Researcher: The target is an MD-2-related lipid-recognition domain-containing protein from Rhipicephalinae, possibly a single domain of it: MYDTDSLPPKHENPDDDVITVSDLKIYNAVVGGQMSLEYTMDVTEEIEDGPLAVFEMSSAYVGLPCFEDNFGSCTYRMCEGTSDVEKQIGAPWNNECPIPPGTYHSYLNVTIPSMADLYIEESRLYVEVEYSNSEEYLGCVEFGATVEGA

The starting minibinder is: QDLQEMLYEYIRELQDPDLPPEERAEVLKKAKEVLKEYRKEFRELVSKNGYSKESEEYQERKSIIQEILEAIKKN

Computed backbone of the complex, before any changes:
């Protein structure tokens, strides 16, 4: 088990963001295995319909694709999502919008597909998540992860 | 020959549907090895030269890496 620190977004003021992510921890990041993310999400204003979590993953300046909507550079609904990952993202608010203001403790388990190893250099992933609603920015978080080979 | 020329040749070979299976396996192995070295070169150039992400050379090298990765993935 190992932790990674969240990297703050460049040039953004967290006090203005509707969504702020903190205390991000990553466990068991191994190719072919199940990785866990644990984090705190602070929501300062009610989020109505349609919020999305947009993941951008890269390694050594090269982006990873979205692998079957379960890993990589995928876009997830934060409410009413039907995939396993989407249901986990939305679990703290019962997968229903509107999302009330509050502090939410979130857990996410995802499998790192074997094919992802092709893209990963020096065992490092860079992840950026942008949260948006109807194309309106809500917040973001950036972090790195060390991914062990299988 | 430089690594970039080798990668272009591997892309062409991997895109050939008539490449025999034994040769395809060997090309895949070589392509992965050369790609690893090319990406190391790329990282070092970015670090040492401070390439702008908008520069033509940065974008060209990134594009080649993406092309070979896609070719390998399809095989």
């Amino acid at each position: 088990m190992y932790d990674t620190d969240s990297l703050p977004p460049k040039h953004e003021n967290p006090d203005d963001d509707v969504i702020t992510v903190s205390d991000l921890k990553i466990y068991n990041a191994v190719v072919g295995g199940q990785m866990s993310l644990e984090y705190t999400m602070d929501v300062t204003e009610e989020i109505e319909d349609g919020p999305l979590a947009v993941f951008e993953m890269s390694s050594a300046y090269v982006g990873l694709p979205c692998f079957e909507d379960n890993f990589g550079s995928c876009t997830y609904r934060m409410c009413e999502g039907t995939s396993d990952v989407e249901k986990q993202i939305g679990a703290p608010w019962n997968n229903e919008c509107p999302i009330p203001p509050g502090t939410y403790h979130s857990y996410l388990n995802v499998t790192i597909p074997s094919m992802a190893d092709l893209y990963i250099e020096e065992s490092r992933l860079y992840v950026e998540v942008e949260y948006s609603n109807s194309e309106e920015y809500l917040g973001c978080v950036e972090f790195g992860a060390t991914v062990e080979g299988a | 020959q430089d690594l970039q020329e080798m990668l272009y040749e591997y892309i062409r070979e991997l895109q050939d549907p008539d490449l025999p299976p034994e040769e395809r396996a060997e090309v895949l192995k070589k392509a992965k090895e050369v790609l690893k070295e090319y990406r190391k070169e790329f990282r070092e150039l970015v670090s040492k030269n401070g390439y702008s992400k908008e520069s033509e050379e940065y974008q060209e090298r990134k594009s080649i890496i993406q092309e070979i990765l896609e070719a390998i993935k399809k095989n």

Modeller: All structures and binding effects here are computed, and would need experiments to confirm them.

Researcher: Could you tell me whether changing binder Phe42 to Val, Tyr58 to Phe and Leu69 to Glu tends to improve or spoil predicted binding?

Modeller: It tends to spoil it badly, leaving no reliable pose. Binder Phe42 originally rests against target Tyr61, which binder Tyr58 grazes, and binder Leu69 covers target Leu118 and Tyr119. Shrinking one hydrophobic side chain and charging another could both hurt.

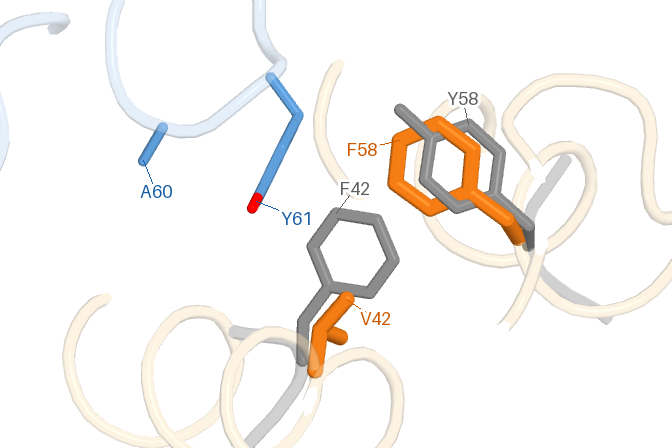
Tyr58 to Phe and Phe42 to Val, overlaid on the earlier pose near target Ala60 and Tyr61, with old side chains gray, new ones orange and target residues blue. Only one of the repeated predictions is pictured each time, with dashes for its possible hydrogen bonds; some don't hold up in repeat predictions, and the text doesn't count them.

Researcher: Are Arg43 to His, Val46 to Glu and Lys73 to Val together expected to enhance or reduce affinity?

Modeller: They are expected to reduce it, and the pose becomes uncertain. On binder helix 2, Arg43 forms salt bridges with target Glu121 and Glu122, while Val46 meets target Tyr61. Mostly uncharged histidine probably cannot keep those bridges, though its effect is not isolated.

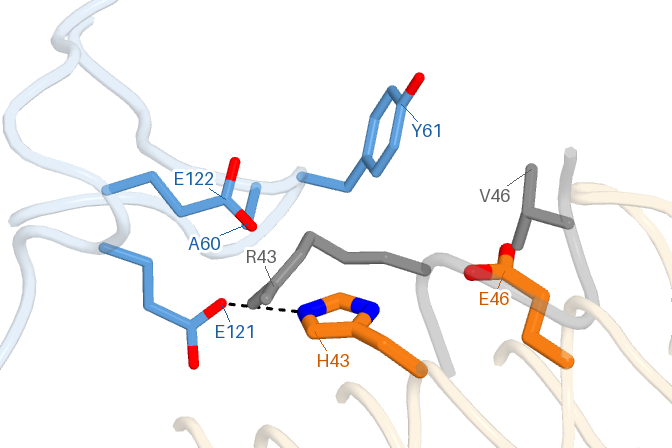
Arg43 to His and Val46 to Glu, with target Ala60, Tyr61, Glu121 and Glu122.

Researcher: Is the Arg43 to Phe mutant predicted to bind worse?

Modeller: Yes, far worse, with no dependable placement. An aromatic ring cannot replace arginine's salt bridges, which suggests that this acidic target loop wants a positive partner.

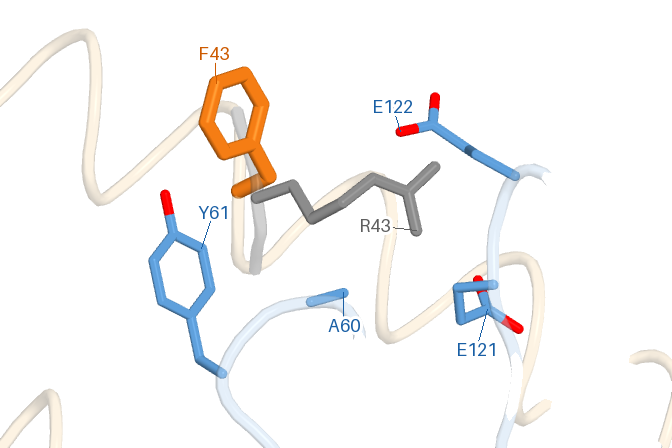
Arg43 to Phe, overlaid on the earlier pose near target Glu121 and Glu122.

Researcher: Does Lys73 to Ala improve modelled binding?

Modeller: Yes, and this becomes the baseline. On binder helix 3, the lysine only brushes target Met115, Leu118 and Tyr119, and alanine still skims the methionine and tyrosine. Removing a flexible, charged side chain beside this hydrophobic patch may help.

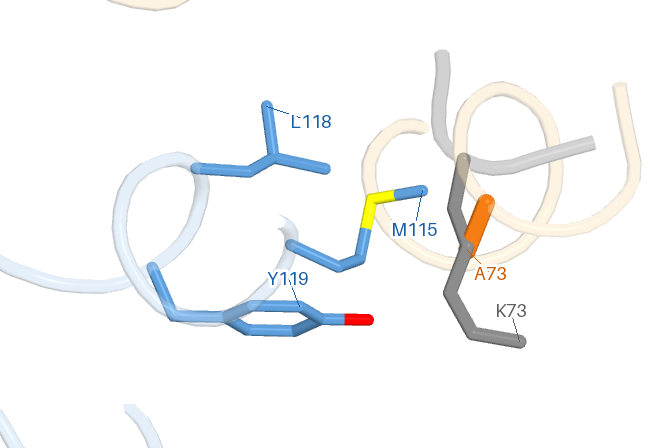
Lys73 to Ala, with target Met115, Leu118 and Tyr119.

Researcher: Does Phe42 to Met tend to improve or spoil predicted binding?

Modeller: It tends to spoil it severely, and no convincing pose emerges. Methionine is also hydrophobic, so target Tyr61 may need the flat, rigid surface of the binder's phenylalanine.

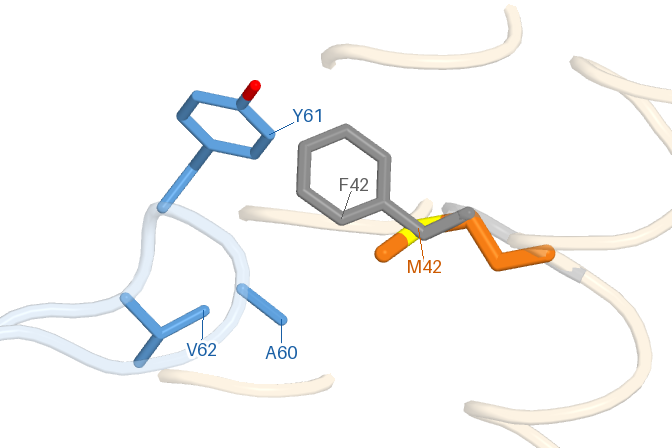
Phe42 to Met, with target Ala60, Tyr61 and Val62.

Researcher: Is Gln66 to Glu expected to enhance or reduce affinity?

Modeller: It is expected to enhance it, and it joins the baseline. This helix 3 glutamine lies against target Val62, whereas glutamate only grazes target Val62 and Gly63. Those contacts do not explain the gain.

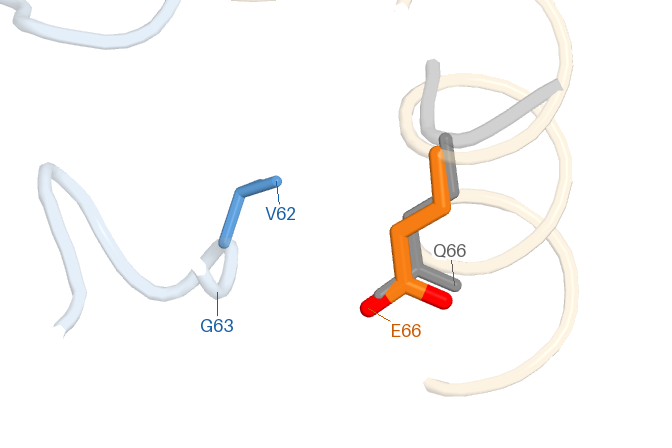
Gln66 to Glu, with target Val62 and Gly63.

Researcher: Is the mutant with Arg39 to Asn and Val46 to Trp predicted to bind worse?

Modeller: Yes, much worse, without a trustworthy pose. From binder helix 2, Arg39 hydrogen-bonds to the backbone of target Ser59 and Tyr119. Asparagine may be too short to reach, and tryptophan may crowd target Tyr61.

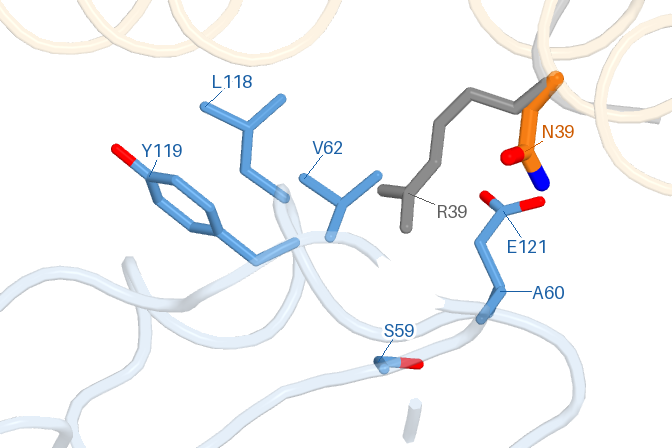
Arg39 to Asn, overlaid on the earlier pose near target Ser59, Val62, Tyr119 and Glu121.

Researcher: Do Arg43 to Gln, Ile65 to Leu and Glu70 to Arg improve modelled binding?

Modeller: No, they make it far worse, and placement is unreliable. Glutamine lacks the charge for salt bridges with target Glu121 and Glu122, and leucine may fit target Val62 differently. Binder Glu70 has no lasting contact to lose, but any of these substitutions could contribute.

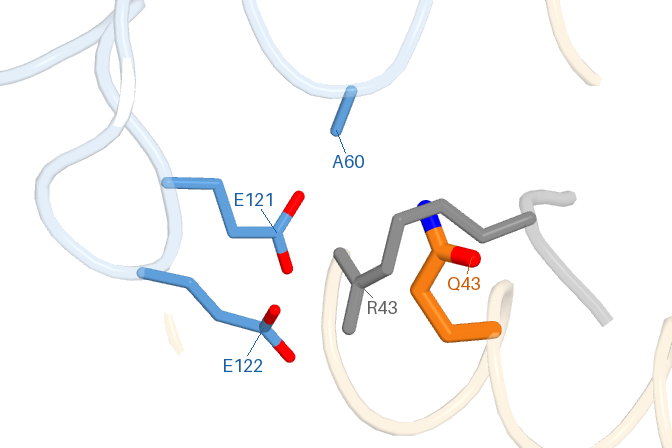
Arg43 to Gln, with target Ala60, Glu121 and Glu122.

Researcher: Could you say whether Glu70 to Gly tends to improve or spoil predicted binding?

Modeller: It seems to do neither, so the baseline stands. Neither residue at this helix 3 position consistently reaches the target.

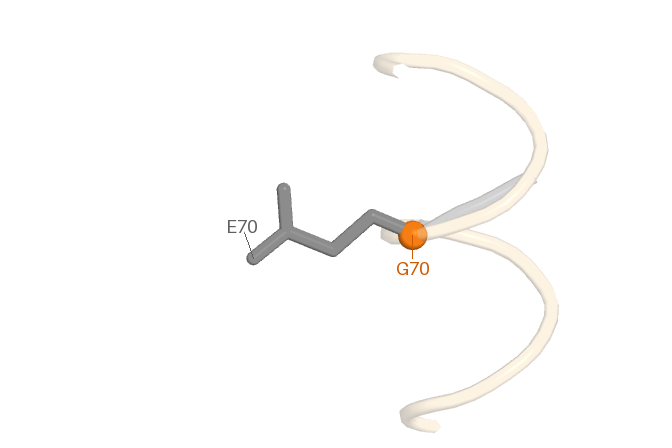
Glu70 to Gly, with the old binder overlaid on the new pose and no target residue close enough to draw.

Researcher: Is Leu69 to Ile expected to raise or lower affinity?

Modeller: It is expected to lower it sharply. Both side chains sit against target Leu118 and Tyr119. Binder Lys32 and Arg39 even gain contacts with target Leu118, and the arginine forms a salt bridge with target Glu121. The contacts leave the loss unexplained, although isoleucine's branching near the backbone may suit the helix less well.

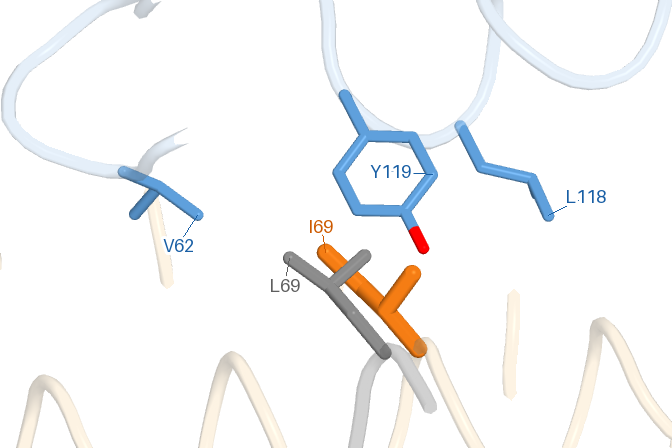
Leu69 to Ile, with target Val62, Leu118 and Tyr119.

Researcher: Is the Ala73 to Ser mutant predicted to bind worse?

Modeller: No, about equally, and alanine stays. Both lightly touch target Leu118 and Tyr119, though serine loses a faint contact with target Met115. Either small side chain seems acceptable.

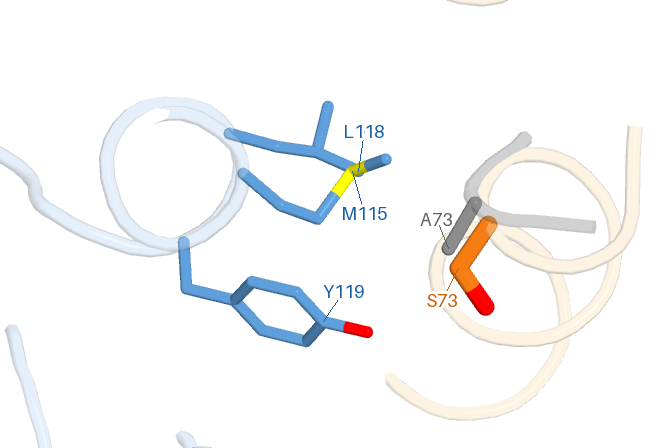
Ala73 to Ser, with target Met115, Leu118 and Tyr119.

Researcher: Do Arg39 to Phe, Val46 to Leu and Leu69 to Trp improve computed binding?

Modeller: No, they make it much worse, leaving the pose unresolved. Phenylalanine cannot supply arginine's hydrogen bonds, and the other replacements may be too bulky against target Tyr61, Leu118 and Tyr119. Their effects cannot be separated.

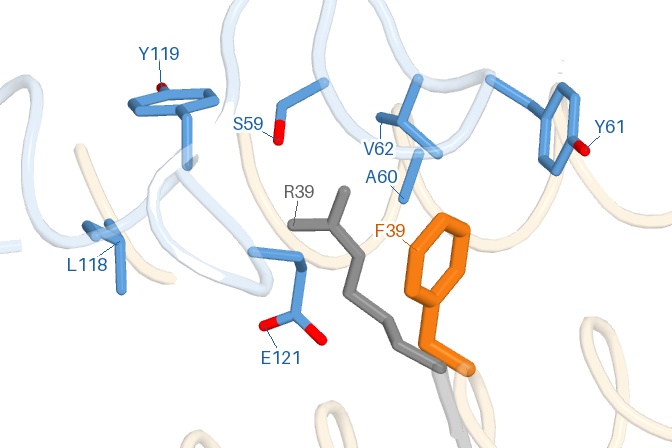
Arg39 to Phe, overlaid on the earlier pose near target Ser59, Val62, Tyr119 and Glu121.

Researcher: Do Ser47 to Glu and Tyr58 to Phe tend to improve or spoil predicted binding?

Modeller: They tend to improve it, and both enter the baseline. On binder helix 2, Glu47 reaches target Tyr61 where serine has no stable contact, and Phe58 on helix 3 keeps the packing against that ring. Binder Arg43 loses contact with target Ala60. Enclosing the ring more fully may explain the pair's benefit.

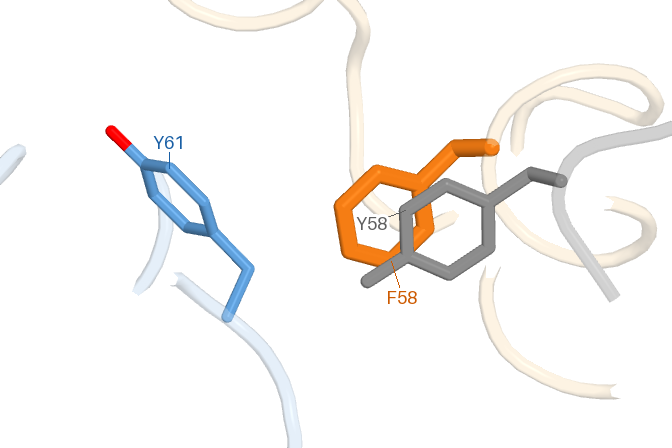
Tyr58 to Phe, with target Tyr61.

Researcher: Are Arg39 to Leu and Lys62 to Arg expected to enhance or reduce affinity?

Modeller: They are expected to reduce it greatly. Binder Leu39 meets target Leu118 and Tyr119 without arginine's hydrogen bonds, while binder position 62 still only grazes target Tyr61. The pose shifts, taking binder Leu69 and Ile72 off target Leu118 and bringing binder Glu47 near the like-charged target Glu122. New contacts elsewhere apparently cannot compensate.

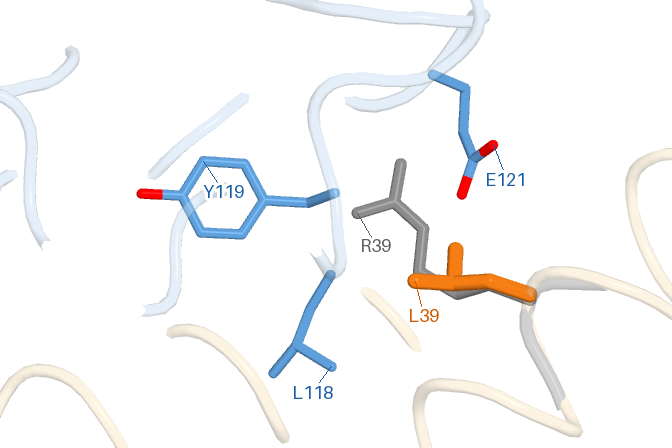
Arg39 to Leu, with the old binder overlaid on the new pose near target Leu118, Tyr119 and Glu121.

Researcher: Is the mutant with Tyr51 to Leu, Glu70 to Gly and Ile72 to Leu predicted to bind worse?

Modeller: No, better, and all three are kept. Binder Leu72 retains contact with target Leu118, which binder Lys32 now also reaches. Binder Gly70 brushes target Tyr119, and binder loop position 51 still lacks a persistent contact. A better fit around target Leu118 is plausible, but no single substitution earns the credit.

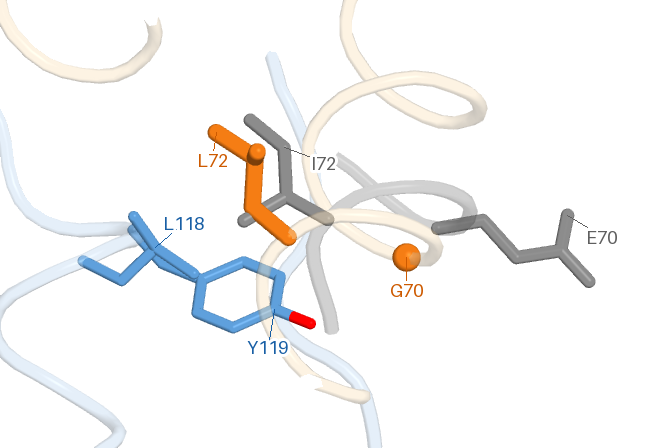
Ile72 to Leu and Glu70 to Gly, with target Leu118 and Tyr119.

Researcher: Do Glu54 to Val and Ile65 to Arg improve modelled binding?

Modeller: No, they make it far worse, with no credible pose. Binder Glu54 lies in a loop without regular target contact, whereas binder Ile65 presses on target Val62. Putting a long, charged side chain at that hydrophobic contact is the likelier cause.

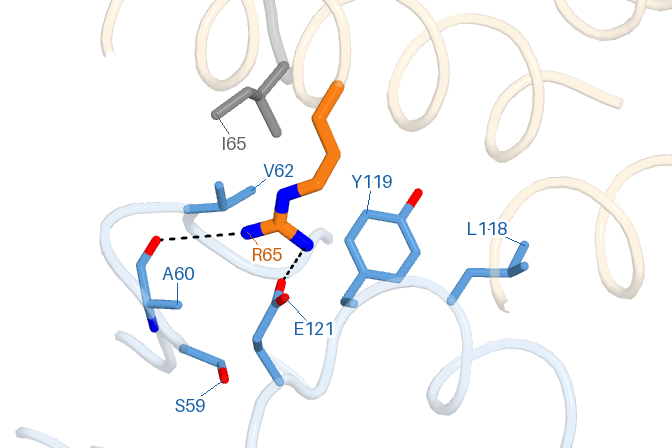
Ile65 to Arg, with target Val62, Leu118 and Tyr119.

Researcher: Which design comes out best?

Modeller: It carries Ser47 to Glu, Tyr51 to Leu, Tyr58 to Phe, Gln66 to Glu, Glu70 to Gly, Ile72 to Leu and Lys73 to Ala. It has a confidently modelled interface and is predicted to bind far better than the start: QDLQEMLYEYIRELQDPDLPPEERAEVLKKAKEVLKEYRKEFRELVEKNGLSKESEEFQERKSIIEEILGALAKN

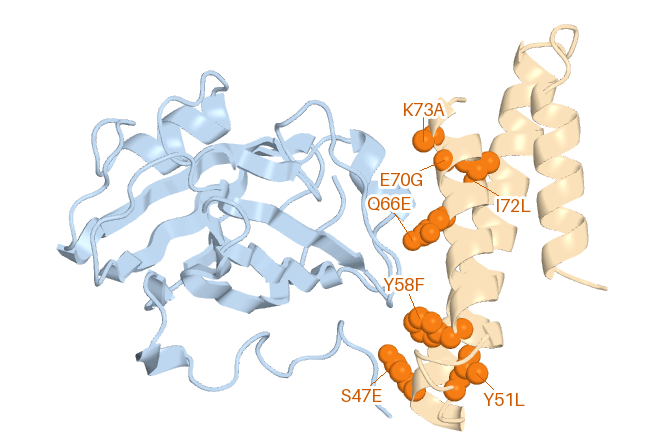
The final complex, with the target pale blue, the binder pale orange and substituted side chains as orange spheres.

Researcher: What does this target want from a binder?

Modeller: The predictions favor binder Arg39 for hydrogen bonds to the backbone of target Ser59 and Tyr119, and binder Arg43 for salt bridges with target Glu121 and Glu122. They favor surrounding target Tyr61 with binder Phe42, Val46, Phe58 and Glu47, which hydrogen-bonds to it in the final model. Hydrophobic binder Ile65 suits target Val62, and binder Leu69 and Leu72 suit target Leu118. At the binder's margins, they prefer a small residue at 73 and glutamate at 66.

They disfavor replacing either arginine or putting charges at the hydrophobic contacts, though much of that evidence comes from combined substitutions. Shape appears to matter too, since Phe42 to Met and Leu69 to Ile each sharply weaken predicted binding on their own.